# Editing a nanobody against a STAS domain

The target is a STAS domain-containing protein from Micromonosporaceae, possibly just one domain of it.

Target sequence: MVPENSKCVVTIVARDDRTVWMRLLGALDIDADPVLAAAVTRLSELAPRAVVLDLAGVTFAGATLCHFLVRTRTTVPGASILIRNASPQVQFVMTATGIDGLVVDGVERLPRSAG

The binder is a 126-residue nanobody, numbered sequentially rather than by an antibody scheme.

Starting sequence: QVQLVESGGGLVQAGGSLRLSCAASGRTFDIQSMGWFRQAQGKEREFVATISWVGSSTYYTNSVKGRFTISRDDATNTVYLQMNSLKPEDTAIYYCAALGAIPANPPIREEQYDYWGQGTQVTVSS

Here is the predicted structure of the unmutated complex.
């Protein structure tokens, strides 16, 4: 029996010649830094024009999310960074730190009910 | 949603060479690492080599270093294992495996892999 950290899992769920759709799951705490660094490296190799980050499965976001976004901005030049399914907590962190205005090119909230 | 098909196995004399291929089909954009494992008769399946799409980094078990080379073809999502200087101890069923999540470290444990091929027999005669 081993205590499991909330592991951050990063997957590419779709891609074409211009866009990478990437999903982050789990807690974005200090323990997630190695996998997020690998994700930045992978994105820099793919050199997309847009990175769409799906955060629906993120259970916690703090400074590590901001660091990841800054590293993506600086390491993957020319790419728009778009956030999808940002929870109210994630939106609050990004607004409180200013990251949504400085680093992120767009934030889509969870869809409202139809009508 | 990912299928892996190995090929290239066979019978070869000690000192000889073989090249194994593993072709991935289906949702191949998921794949971030592929590797080779092998299982000799009566033994546990063991790690051989892995290649990550992150930085194109490779990692080998000690017993095959310098003799085996893993490589990939991004265009076809195919991974190769060039096996040189083969020894009778290399006789095994060789399995291709693929991992769909971005790895932070070389994935050397079989439990880390999401998709598996059927295996291809490699037999090295003395």
């Amino acid at each position: 029996m081993v205590p499991e950290n909330s592991k951050c899992v990063v997957t590419i769920v779709a891609r074409d010649d211009r866009t990478v759709w990437m999903r982050l799951l789990g807690a974005l705490d200090i323990d997630a830094d190695p996998v997020l660094a690998a994700a930045v490296t992978r994105l820099s190799e793919l050199a997309p024009r847009a990175v769409v980050l799906d955060l629906a499965g993120v259970t916690f976001a703090g400074a590590t999310l901001c660091h990841f976004l800054v590293r993506t901005r600086t390491t993957v030049p020319g790419a728009s960074i778009l956030i999808r399914n940002a929870s109210p907590q994630v939106q609050f962190v990004m607004t409180a730190t200013g990251i949504d205005g400085l680093v992120v090119d767009g934030v889509e909230r969870l869809p409202r009910s139809a009508g | 949603q990912v299928q892996l098909v190995e090929s290239g196995g066979g019978l070869v004399q000690a000192g000889g060479s073989l090249r194994l291929s593993c072709a991935a089909s289906g949702r191949t954009f998921d794949i971030q690492s592929m590797g080779w494992f092998r299982q000799a008769q009566g033994k546990e399946r063991e790690f051989v080599a892995t290649i990550s799409w992150v930085g194109s980094s490779t990692y080998y078990t000690n017993s095959v270093k310098g003799r085996f080379t893993i490589s990939r073809d991004d265009a076809t999502n195919t991974v190769y294992l060039q096996m040189n200087s083969l020894k009778p101890e290399d006789t095994a069923i060789y399995y291709c495996a693929a991992l769909g999540a971005i790895p932070a470290n070389p994935p050397i444990r079989e439990e880390q892999y999401d998709y598996w091929g059927q295996g291809t027999q490699v037999t090295v005669s003395s």

The target's site spans a helical face (P34 to E45), neighbouring strand residues (V9 to R15, and M22) and the N-terminal loop. Nothing here is tested at the bench: structures and binding effects all come from a model.

## Round 1: P103R

With P103R in CDR3, predicted affinity increases greatly. Proline only grazes target A38, whereas arginine lies against target E4, although binder A104 loses contact with V35. A positive charge may suit this acidic neighbour, and removing proline may free the backbone. This variant becomes the current lead.

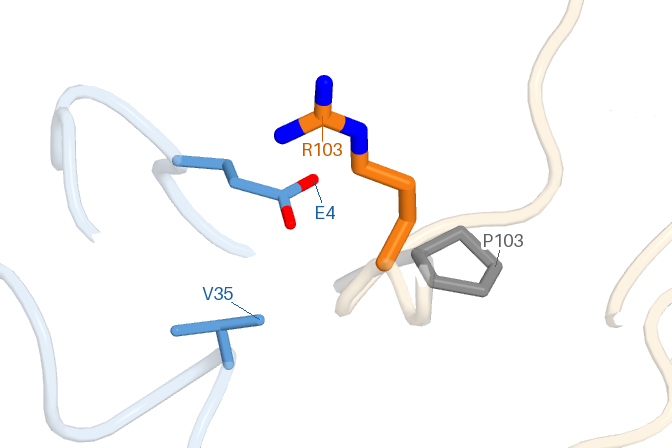
P103R near target E4 and V35, with the old side chain gray, the new one orange and target residues blue. Only one of the repeated predictions is pictured each time, with dashes for its possible hydrogen bonds; the text follows the consensus of the predictions, so the two can differ.

## Round 2: A104T

A104T, also in CDR3, makes a far poorer predicted binder. Alanine rests against target E4 and P34 and hydrogen-bonds to E4 through its backbone. With threonine, the model cannot place the binder confidently, so a poor fit for the branched side chain is only a guess.

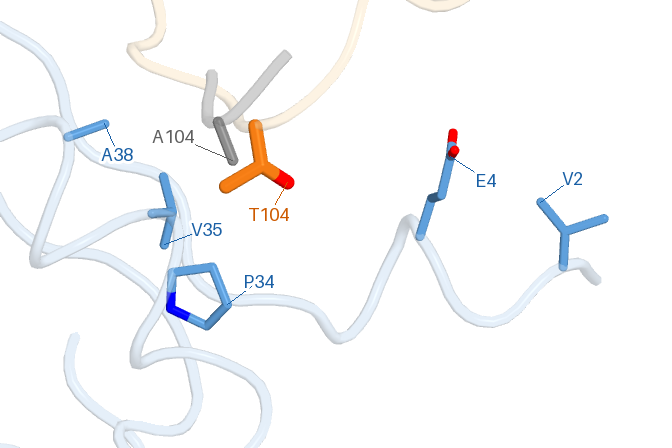
A104T with target V2, E4, P34, V35 and A38.

## Round 3: A104S/P106L

Predicted affinity decreases sharply with A104S/P106L in CDR3. Serine keeps target P34 but loses both the packing and the hydrogen bond with E4. Leucine gives up proline's faint touch on target M1. Either edit could be responsible.

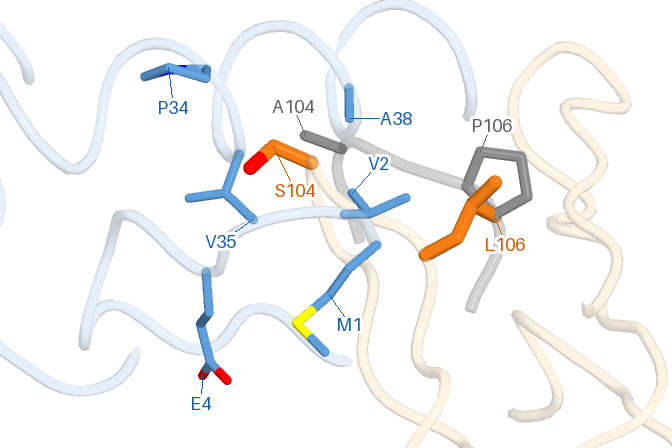
A104S/P106L with target M1, V2, E4, P34, V35 and A38.

## Round 4: G55L

G55L in CDR2 yields a much poorer predicted binder. Glycine's backbone hydrogen-bonds to target E45, while the leucine variant has no reliable pose. The loop may need glycine's small size or backbone freedom to approach the helix.

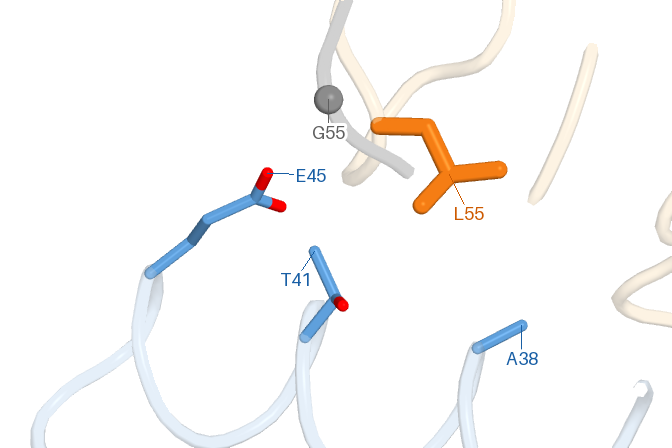
G55L laid onto the earlier design's pose, with target A38, T41 and E45.

## Round 5: D30S/G100V

D30S/G100V gives a better predicted binder. Before and after, CDR1 position 30 only brushes target I12, and CDR3 position 100 only brushes T11, so the contacts do not explain the gain. Both edits join the current lead.

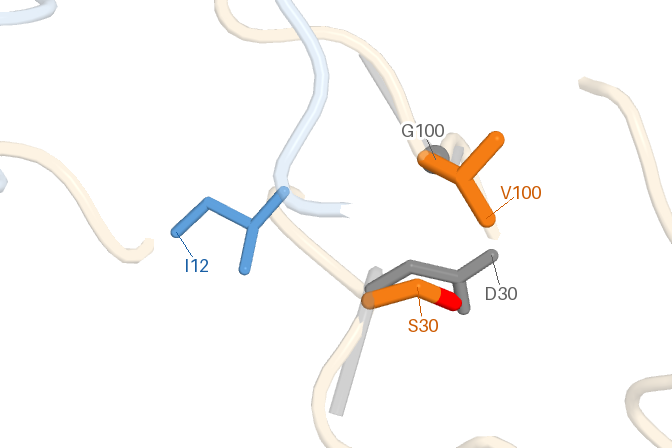
D30S/G100V with target I12.

## Round 6: V54A

Predicted affinity decreases with V54A in CDR2. Valine sits against target A38, T41 and R42, whereas alanine hardly reaches E45. Losing that packing seems to outweigh any relief as binder R72 ceases to lie near the like-charged R42.

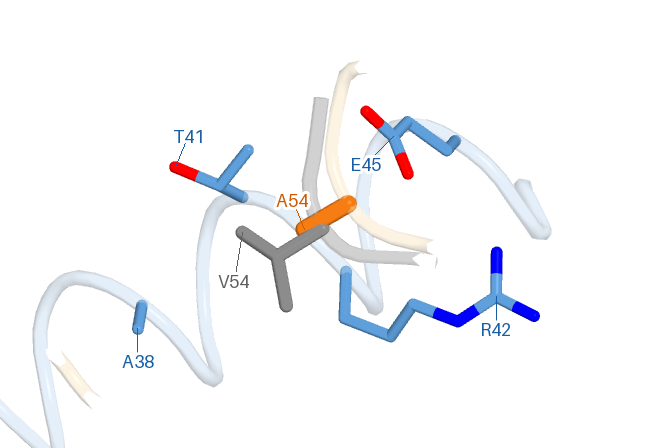
V54A with target A38, T41, R42 and E45.

## Round 7: F29D/R103N

The F29D/R103N variant is a poorer predicted binder. In CDR1, phenylalanine covers target I12 through R15, but aspartate keeps only R15. Position 103, by now merely grazing target A38, does the same as asparagine, and binder N105 loses V2. Reduced nonpolar cover on the strand is a plausible cause, though the edits are not separated.

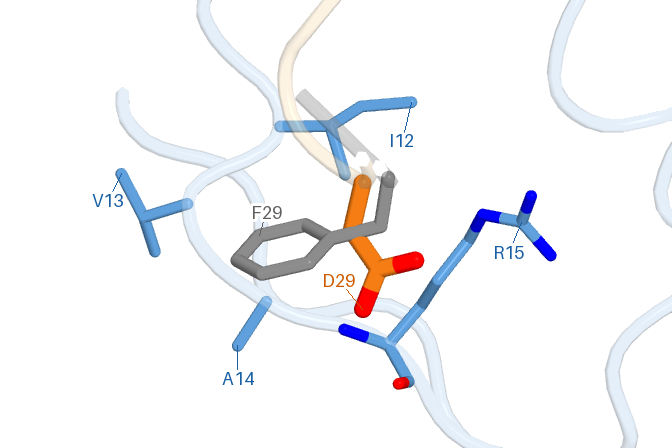
F29D with target I12, V13, A14 and R15.

## Round 8: S56G/I108T

S56G/I108T leaves predicted affinity essentially unchanged. CDR2 position 56 makes no lasting target contact either way, and CDR3 position 108 goes from none to a light touch on target M1. Both appear peripheral, and neither edit is kept.

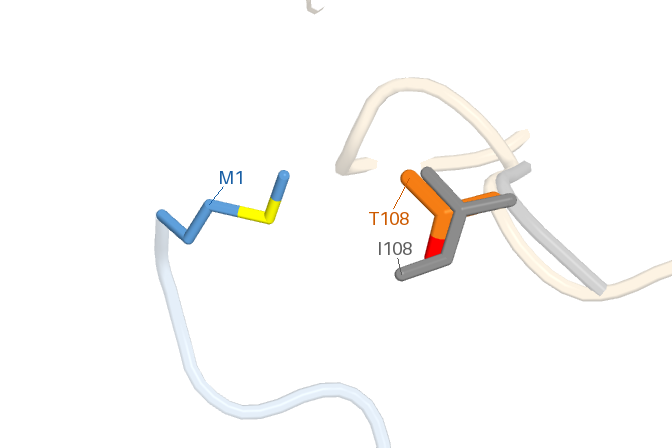
I108T with target M1.

## Round 9: V100G/A104S

With V100G/A104S, predicted affinity decreases. The restored glycine skims target V10 and T11, much as valine skims T11. Serine adds target V35 to alanine's P34 contact, while binder N105 loses V2. Both serine-containing variants at 104 fare poorly, but each carries another edit.

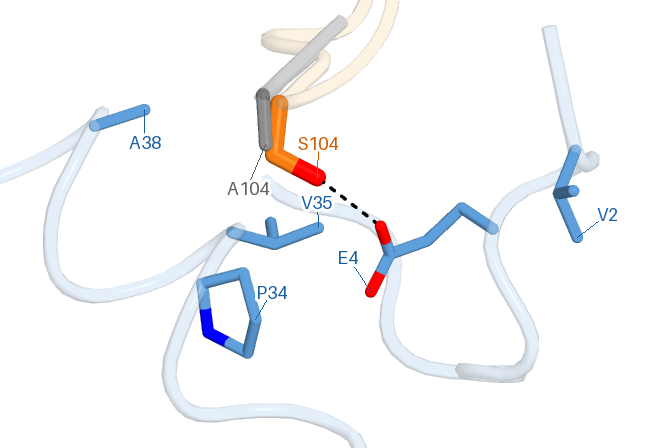
A104S with target V2, E4, P34, V35 and A38.

## Round 10: V54I/A101T

Predicted affinity holds about steady with V54I/A101T. Isoleucine preserves valine's contacts with target A38, T41 and R42. In CDR3, threonine presses on target V9 and T11, which alanine only brushes, and binder R72 is no longer near R42. These apparent improvements bring no net benefit, and the current lead stays.

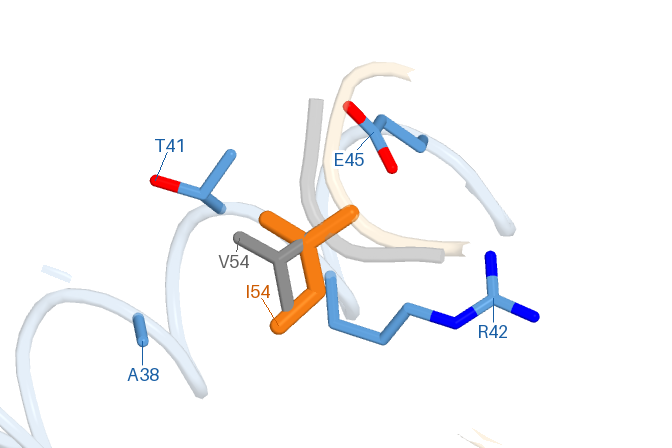
V54I with target A38, T41, R42 and E45.

## Round 11: R103F

R103F produces a poorer predicted binder. Phenylalanine lies against target E4, whereas arginine in the current lead just grazes A38. Touching E4 is evidently not enough. Arginine's charge or flexibility may be what helps, even without close contact.

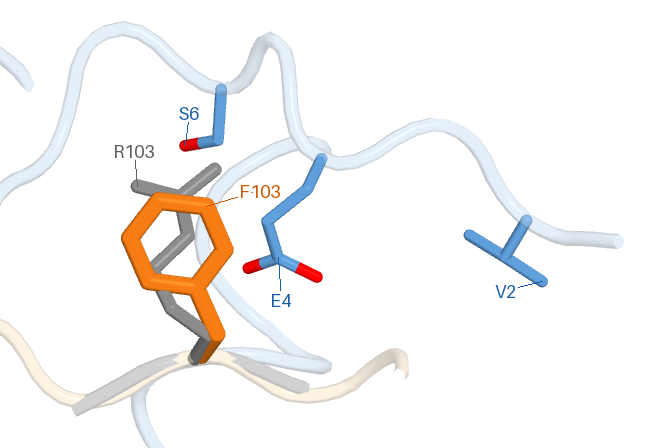
R103F with target V2, E4 and S6.

## Round 12: L99A/A104P

Predicted affinity increases with L99A/A104P in CDR3. Position 99 stays clear of the target. Proline extends alanine's P34 contact to target V2, E4 and V35, and binder N105 gains E4. The compact ring may fill the space between helix and N-terminal loop while stiffening CDR3, although L99A could contribute indirectly. Both edits enter the current lead.

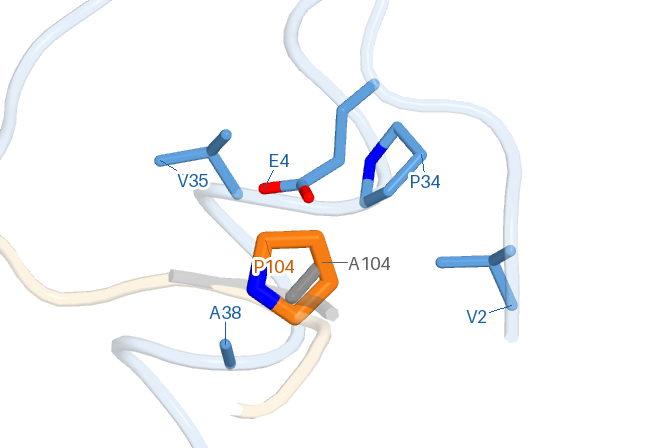
A104P with target V2, E4, P34, V35 and A38.

## Round 13: V54I/I102L

V54I/I102L is a poorer predicted binder. Position 54 again keeps its helix contacts. At CDR3 position 102, leucine retains the backbone hydrogen bond with target V10 and the packing on V10, A39 and R42, but loses A38. Since V54I appears in a neutral pair in round 10, leucine's different branching is the likelier, though unproven, cause.

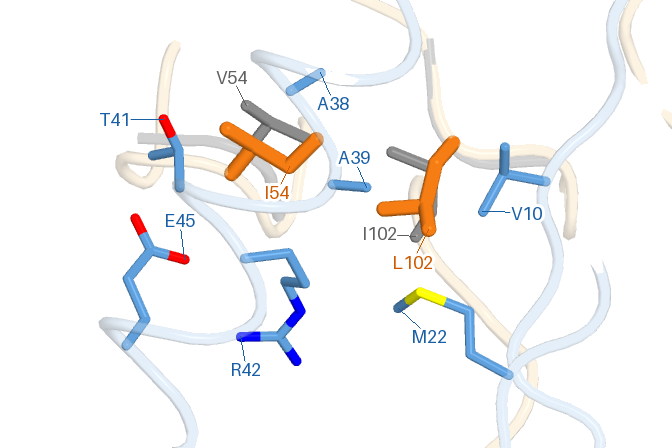
V54I/I102L with target V10, M22, A38, A39, T41, R42 and E45.

## Round 14: V54E

V54E decreases predicted affinity. Glutamate trades valine's contacts with target A38, T41 and R42 for a place against E45, which probably repels it. Binder W53 loses R42, G55 loses its hydrogen bond to E45, and Y59 loses M1. A new contact between binder F29 and target I12 does not compensate.

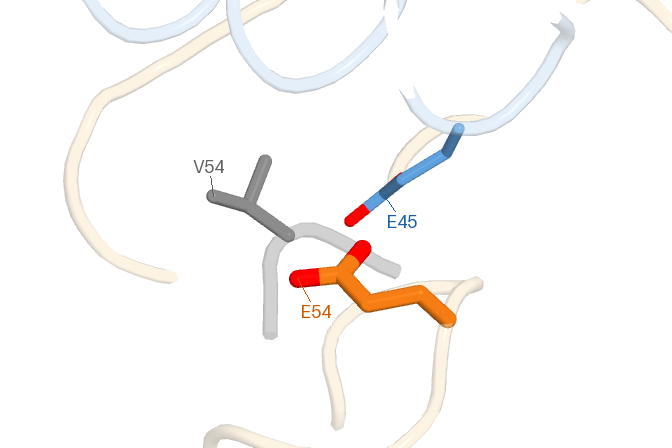
V54E with target E45, the old binder laid onto the new pose.

## Round 15: P104K

P104K results in a poorer predicted binder. Of proline's target partners V2, E4, P34 and V35, lysine keeps only P34. Binder Y59 and N105 both lose M1, and N105 loses its hydrogen bond to the V2 backbone. A long, flexible chain seems ill-suited here, despite the acidic E4 nearby.

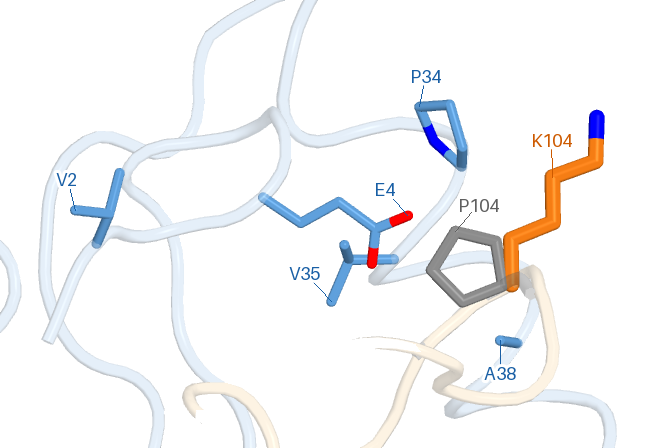
P104K with target V2, E4, P34, V35 and A38.

## What this target wants

The best design comes from round 12 and carries D30S/L99A/G100V/P103R/A104P. It is a far better predicted binder than the start, with a confidently modelled interface.

Final sequence: QVQLVESGGGLVQAGGSLRLSCAASGRTFSIQSMGWFRQAQGKEREFVATISWVGSSTYYTNSVKGRFTISRDDATNTVYLQMNSLKPEDTAIYYCAAAVAIRPNPPIREEQYDYWGQGTQVTVSS

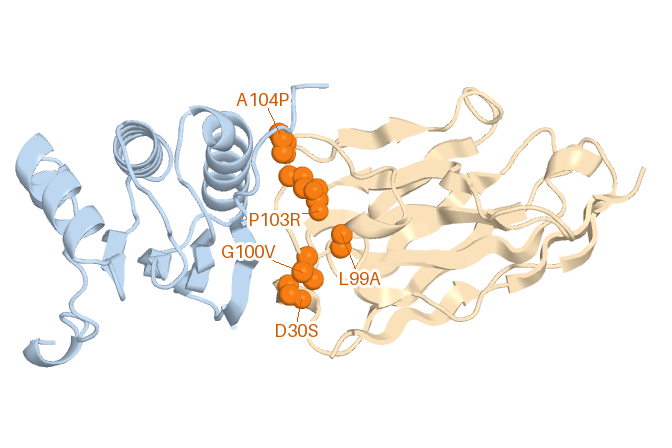
The final complex, with the target pale blue, the binder pale orange and side chains that differ from the start as orange spheres.

The predictions favor nonpolar packing supported by backbone hydrogen bonds. Binder I102 bonds to target V10 and bridges strand and helix, apparently better than leucine. F29 lays an aromatic ring over the target strand, where R27 also bonds to the V13 backbone.

Against the helix, they favor a branched nonpolar residue at binder position 54, rather than alanine or an acid, and glycine rather than a bulky residue at 55. Binder Q32 and W53 engage target R42, though neither is varied.

Near the target's N-terminus, they favor arginine at binder position 103 over proline or phenylalanine, and a compact nonpolar residue at 104, with proline in the best design. Threonine, lysine and probably serine are best avoided there. Beside them, binder N105 hydrogen-bonds to target V2 and E4, and Y59 rests on M1.